Client: My target is a DUF732 domain-containing protein from Mycobacterium: MANVEEHTQGFLVEWYGPQAPTNSIGDVVDRLNNSAASASTDGKQVRLLTAMGVPADDYAFGVFAAESAALVAQVCQDAGDPAQRISSAVGWMRSRDC

My starting nanobody is: DVQLVESGGGSVQAGGSLRLSCAASGRGVIILIMAWFRQAPGKEREFVVAINPLVGITSYADSVKGRFTISVDNAKDTVYLQMNSLKPEDTAVYYCAASEVLDYKEEAMDYWGLGTQVTVSS

Co-folded model of the target and the binder:
Amino acid sequence: MANVEEHTQGFLVEWYGPQAPTNSIGDVVDRLNNSAASASTDGKQVRLLTAMGVPADDYAFGVFAAESAALVAQVCQDAGDPAQRISSAVGWMRSRDC
Amino acid sequence: DVQLVESGGGSVQAGGSLRLSCAASGRGVIILIMAWFRQAPGKEREFVVAINPLVGITSYADSVKGRFTISVDNAKDTVYLQMNSLKPEDTAVYYCAASEVLDYKEEAMDYWGLGTQVTVSS
């Protein structure tokens, strides 16, 4: 509990179906990072933590740290990769201070 | 879970206006679609309009374009349907619906209200 980011929450974003960017996840990551960087320049806290494509399932996901789900949805929309589902996410991570 | 409560239905003369409201309550899920469907007597339920409340993107059925406007007040978790230039053909029970996925189809809706009656007389 000690190292929760005070202004951001975790969000899982999913893309699925034949158009899911399973083999092109790197291009999606580049677009998402550019979009998140533009939002961050405006003082809004949002960043992509990781993304993964699962080609066999026509499925991909990304994990964001952000102020809100609306900000995540807007970043994905502006990148040209509209989120098909967004969930509040929590996870265990090895912290630098543990 | 999400609960949806419609209001604002009523009777109006052709050419008139009504504003429907759908108040959403509940927690724990993120809604990507809020939509209105309608069902006239003896007809199947049909799509009217949808909005992604997080980004503001809308989709309208052709039969209502230019006459109906959907909007959202995220502070009140409420969507509105402004219905102008109403026609007798708009007479129906109007249902608010919501989906956790970005899909406007009736089958994709996870939550439904009980409906509000709209009657447009000649």
């Amino acid at each position: 509990m000690a190292n929760v980011e005070e202004h951001t929450q975790g969000f899982l974003v999913e893309w699925y179906g034949p158009q899911a960017p399973t083999n092109s996840i790197g291009d999606v990551v580049d677009r998402l990072n550019n979009s998140a960087a533009s939002a961050s320049t405006d003082g809004k806290q949002v960043r992509l933590l990781t993304a993964m494509g699962v080609p066999a399932d026509d499925y991909a996901f990304g994990v964001f740290a952000a102020e809100s789900a609306a900000l995540v949805a807007q970043v994905c929309q502006d990148a040209g990769d509209p989120a098909q589902r967004i969930s509040s996410a929590v996870g265990w991570m090895r912290s630098r201070d543990c | 879970d999400v609960q949806l409560v419609e209001s604002g239905g009523g009777s109006v003369q052709a050419g008139g206006s009504l504003r429907l409201s759908c108040a959403a309550s509940g927690r724990g899920v993120i809604i990507l679609i809020m939509a209105w469907f309608r069902q006239a007597p003896g007809k199947e339920r049909e799509f009217v309009v949808a909005i992604n409340p997080l980004v503001g993107i809308t989709s309208y059925a052709d039969s209502v374009k230019g006459r109906f406007t959907i909007s959202v007040d995220n502070a009140k978790d409420t969507v509105y349907l402004q219905m102008n230039s109403l026609k007798p053909e708009d007479t129906a029970v109007y249902y608010c619906a919501a989906s956790e996925v970005l899909d406007y189809k009736e089958e994709a809706m996870d939550y439904w209200g009980l409906g509000t009656q709209v009657t447009v007389s000649s």

What does the site look like?

Consultant: With each chain numbered sequentially, the nanobody's CDR1 residues I30 and L32 lie against the target strand spanning Q84 to S88. In CDR2, L54, V55 and I57 follow the target helix from A69 to Q77. In CDR3, E100, V101 and L102 meet target Q84 and R85. Every structure and binding outcome here comes from prediction, not measurement. Each round makes replacements in the best design so far, the template.

Client: Tell me whether I30W gains or loses predicted affinity.

Consultant: It loses a great deal. I30 nestles among target F11, A69, I86 and S87, whereas the variant has no reliable placement. Tryptophan is probably too bulky for that space.

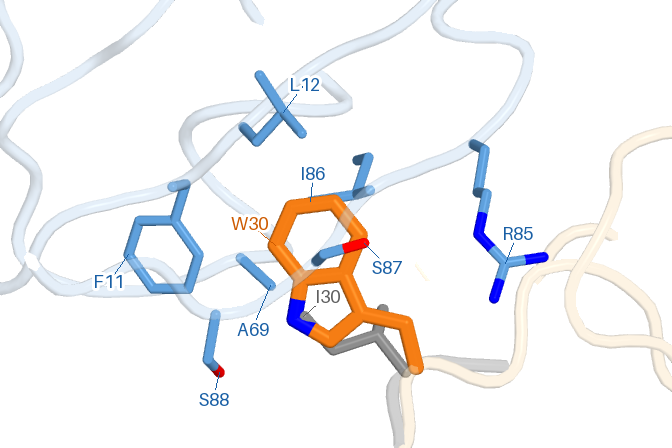
I30W is overlaid on the earlier pose, with the old side chain gray, the new one orange and target residues, including F11, A69 and I86, blue. Dashes in these pictures mark polar contacts in a single prediction; the text follows the consensus of the predictions, so the two can differ.

Client: Would L32D be expected to bind better or worse than the template?

Consultant: Far worse. L32 rests against target Q84, R85 and I86, and with aspartate no convincing complex emerges. Burying a charge likely costs more than nearby R85 can repay.

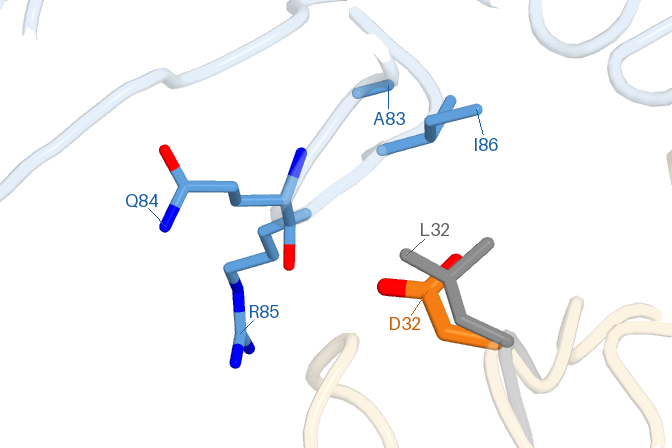
L32D is overlaid on the earlier pose beside target A83 to I86.

Client: Is E100S a stronger or weaker predicted binder?

Consultant: Stronger, and it becomes the template. The salt bridge to target R85 goes, serine only grazes Q84 and R85, and binder V101 loses its packing against R85. These contacts don't explain the gain.

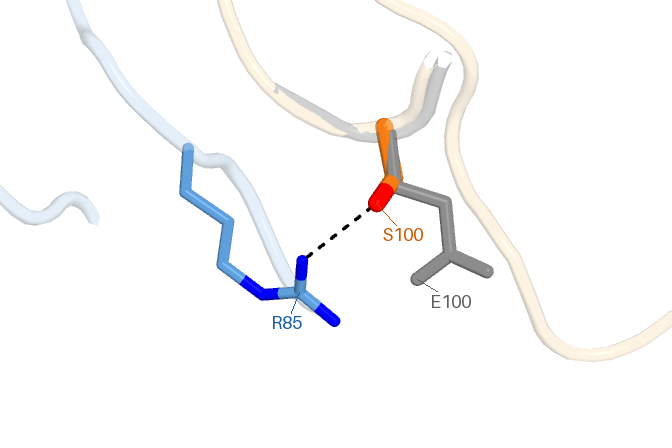
E100S is shown beside target R85.

Client: Does L102S gain or lose affinity in the prediction?

Consultant: It loses affinity. Both residues lie against target Q84 and form a backbone-to-backbone hydrogen bond with it, so the contacts leave the loss unexplained.

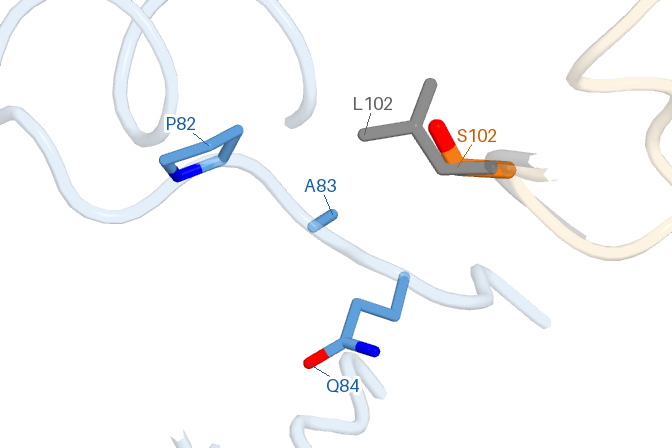
L102S is shown with target P82, A83 and Q84.

Client: Would L54I bind better or worse?

Consultant: Far worse, by prediction. L54 covers target A69, A70 and A73, while the variant finds no dependable pose. Isoleucine branches closer to the backbone, which may fit poorly against these helical alanines.

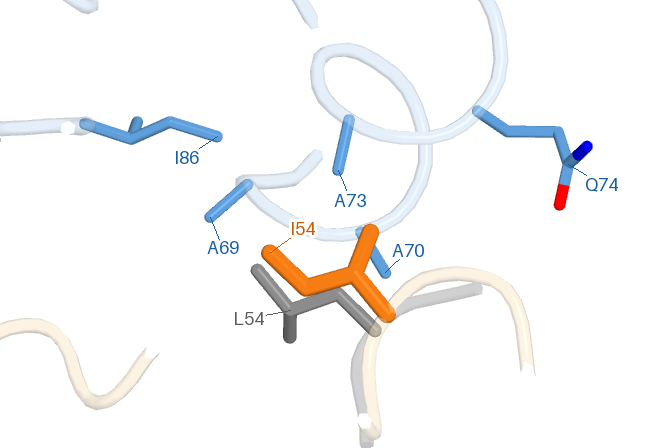
L54I is overlaid on the earlier pose near target A69, A70 and A73.

Client: Is I30L a stronger or weaker binder than the template?

Consultant: It is predicted to be much weaker. The fit against target F11, A69, I86 and S87 gives way to an uncertain placement. Taken with I30W, this suggests that the pocket needs isoleucine's shape as well as its hydrophobicity.

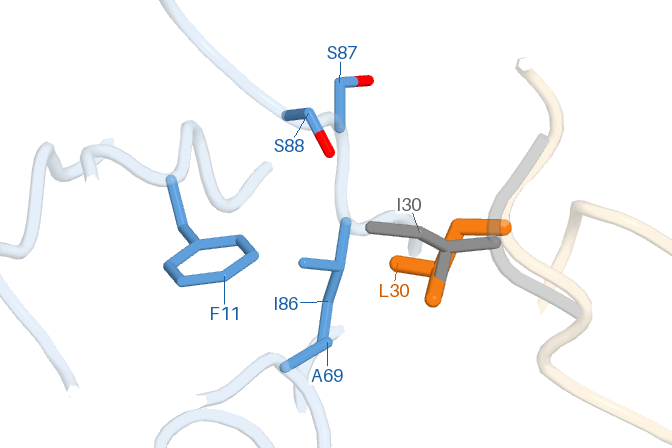
I30L is overlaid on the earlier pose near target F11, A69 and I86.

Client: Tell me whether V101R gains or loses affinity.

Consultant: Neither; predicted affinity is about unchanged, so the template keeps valine. V101 only brushes target Y16, Q84 and R85, and arginine brushes the first two, so there seems little packing to lose.

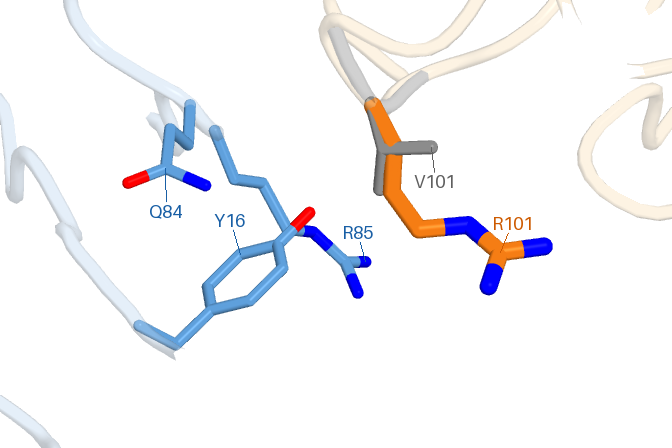
V101R is shown with target Y16, Q84 and R85.

Client: Would L32F be expected to bind better or worse?

Consultant: Far worse. Leucine sits against target Q84, R85 and I86, but the phenylalanine variant cannot be placed with confidence. A rigid ring may crowd the strand.

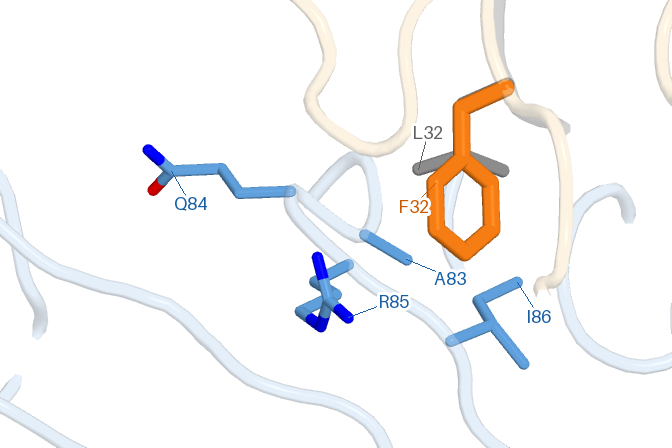
L32F is overlaid on the earlier pose beside target A83 to I86.

Client: Is L32M a stronger or weaker predicted binder?

Consultant: Stronger, so M32 joins S100 in the template. Methionine keeps target R85 and I86 and trades Q84 for A83. Its flexible, nonpolar chain plausibly follows the strand without aspartate's charge or phenylalanine's bulk.

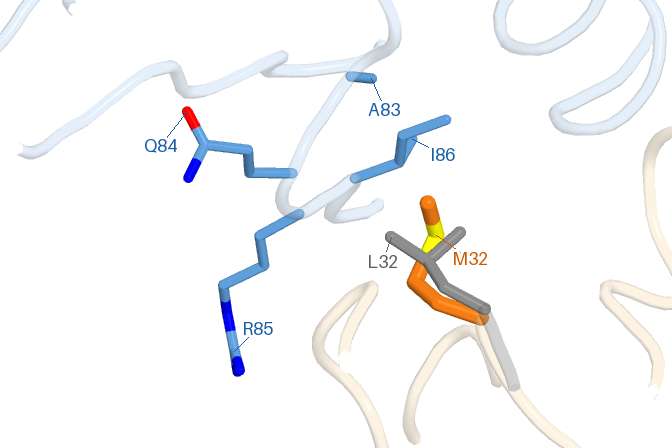
L32M is shown with target A83 to I86.

Client: Does combining I30L, L54M and S100I gain or lose predicted affinity?

Consultant: It loses heavily. In the template, I30 fills its pocket, L54 covers target A70 and A73, and S100 now hydrogen-bonds to R85. The variant has no trustworthy pose. I30L could suffice, given its earlier result, so the other replacements cannot be judged.

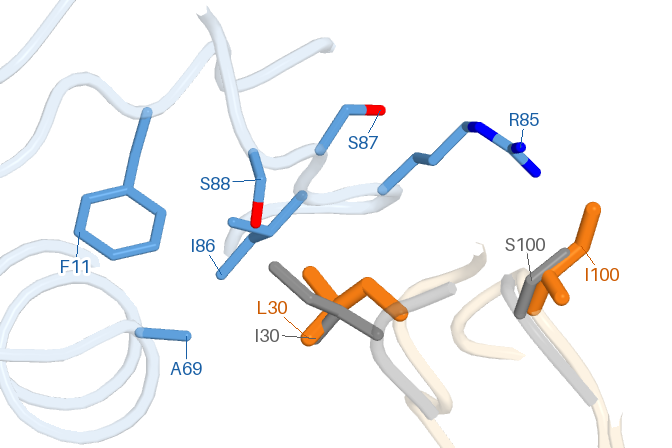
I30L and S100I are overlaid on the earlier pose near target F11, R85 and I86.

Client: Would M32L, L54I and V101S together bind better or worse?

Consultant: Far worse, as modelled. They alter the packing on both the target's strand and its helix, plus a light touch near Y16, and no clear arrangement results. Undoing the methionine gain and repeating L54I probably both hurt.

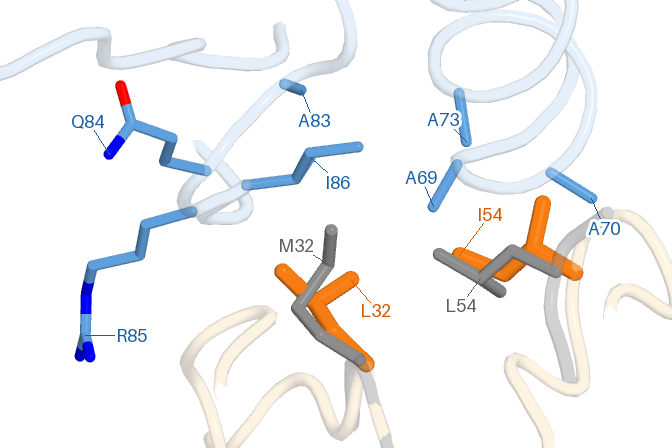
L54I and M32L are overlaid on the earlier pose near target A70, A73, R85 and I86.

Client: Is the variant with S100E, L102N and E107G stronger or weaker?

Consultant: Much weaker in the prediction. The template hydrogen-bonds to target R85 and Q84 through S100 and L102, while the variant's placement is unresolved. Binder E107 has no steady target contact, though glycine there might loosen CDR3. No single cause is isolated.

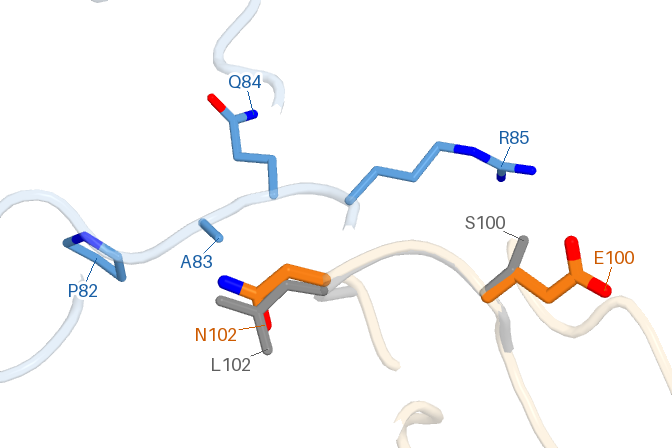
L102N and S100E are overlaid on the earlier pose beside target P82 to R85.

Client: Tell me whether M32L, L54I and V101F together gain or lose affinity.

Consultant: They lose a lot of predicted affinity. M32's packing on the target strand and L54's on the helix give way to an unreliable pose. With either serine or phenylalanine at binder position 101 the outcome is alike, which points toward the shared M32L and L54I.

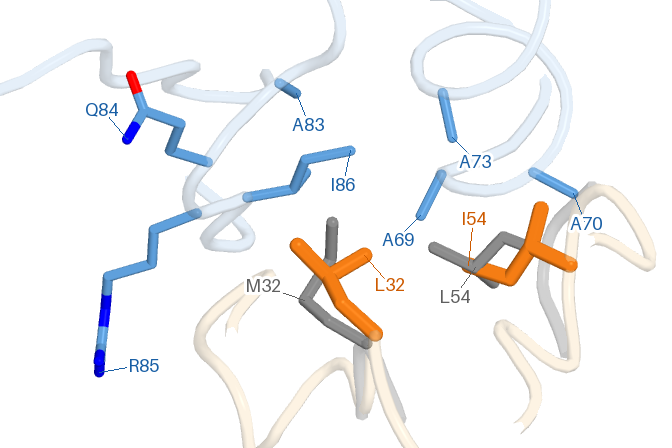
M32L and L54I are shown with target A70, A73, R85 and I86.

Client: Would M32L, I57S and L102N be expected to bind better or worse?

Consultant: Worse. Leucine at 32 loses target A83, and serine only skims Q77, where I57 packs. N102 keeps the Q84 contacts and adds a hydrogen bond to the backbone of target A83. The lost packing may outweigh that bond.

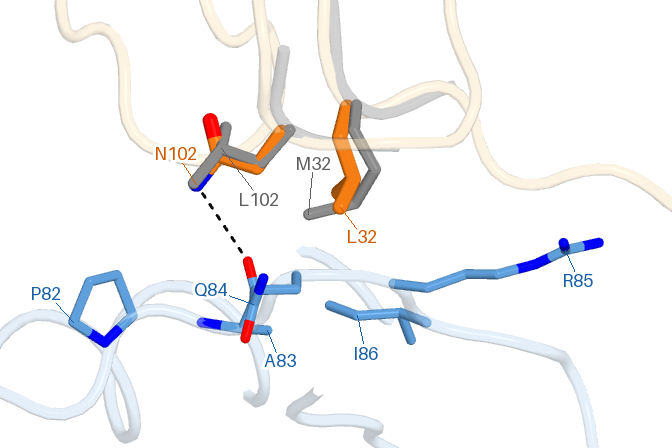
M32L and L102N are shown with target P82 to I86.

Client: Is the variant with V55N, V101N and L102Q a stronger or weaker predicted binder?

Consultant: Far weaker. In the template, V55 lies against target A73 and Q74, V101 makes glancing contacts, and L102 holds Q84. The variant lacks a credible pose. Putting a polar group against the helix may be costly, but the three effects cannot be separated.

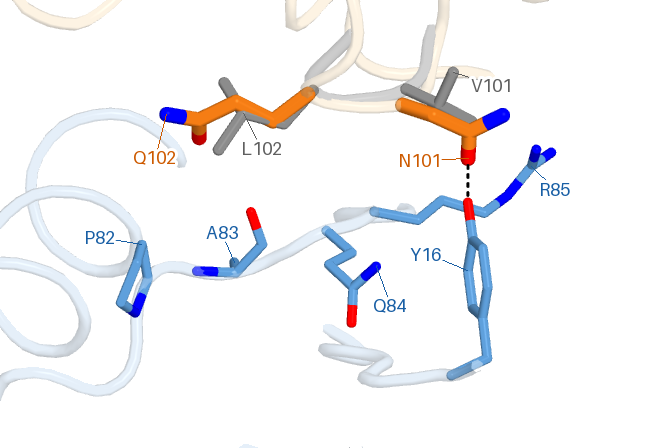
L102Q and V101N are shown with target Y16 and P82 to R85.

Client: Does combining I30E, L54V and I57N gain or lose affinity?

Consultant: Predicted affinity falls sharply. The original residues pack into the target's F11 pocket and along A70, A73 and Q77, and the variant has no settled placement. A buried charge and reduced hydrophobic cover of the helix are both plausible causes.

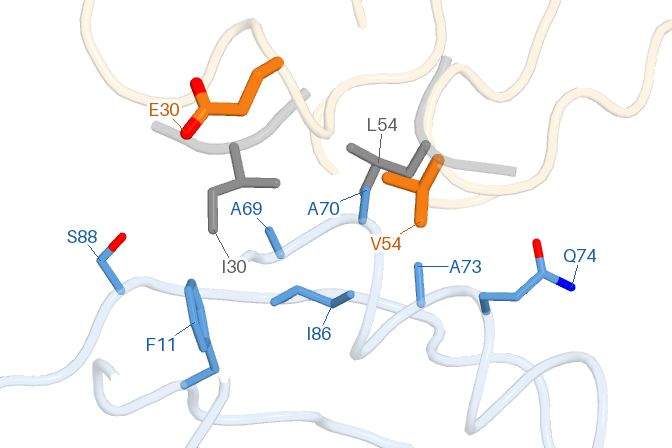
I30E and L54V are overlaid on the earlier pose near target F11, A70, A73 and I86.

Client: Would S100E, V101H and L102N together bind better or worse?

Consultant: Better, by prediction, and all three enter the template. E100 swaps serine's hydrogen bond to target R85 for a salt bridge. H101 hydrogen-bonds to Y16, which valine only grazes. N102 keeps Q84 and adds the bond to A83's backbone. The much weaker E107G combination also carries S100E and L102N, so histidine, keeping E107, or both may make the difference.

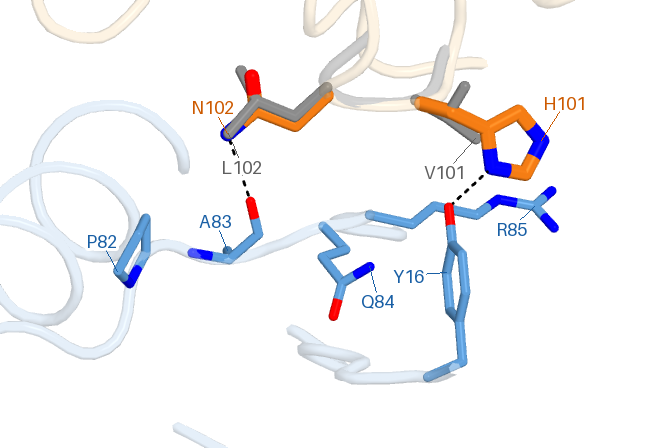
L102N and V101H are shown with target Y16 and P82 to R85.

Client: Which design is best overall?

Consultant: That one, which differs from the start by L32M, V101H and L102N: DVQLVESGGGSVQAGGSLRLSCAASGRGVIIMIMAWFRQAPGKEREFVVAINPLVGITSYADSVKGRFTISVDNAKDTVYLQMNSLKPEDTAVYYCAASEHNDYKEEAMDYWGLGTQVTVSS

It is predicted to bind far better than the starting nanobody, with a confidently modelled interface.

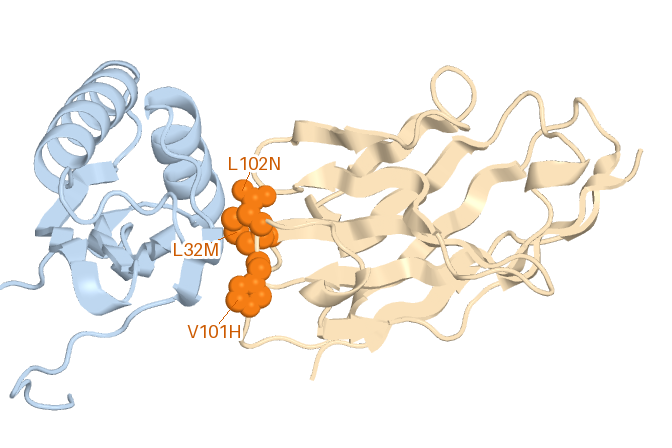
The final complex shows the target in pale blue, the binder in pale orange and side chains that differ from the start as orange spheres.

Client: What does this target want from a binder?

Consultant: The predictions favor closely fitted hydrophobic side chains at the core: I30 among target F11, A69, I86 and S87, flexible M32 along the strand, and L54 on the helical alanines. V55 and I57 extend that packing, though their replacements appear only in combinations.

In CDR3, they favor a matched polar set: E100 for target R85, H101 for Y16, and N102 for the backbone at A83 and Q84. Context matters, since serine beats glutamate at 100 in the starting design.

They argue against aromatic bulk at binder positions 30 and 32, negative charge in that core, and even swapping leucine and isoleucine at 30 or 54.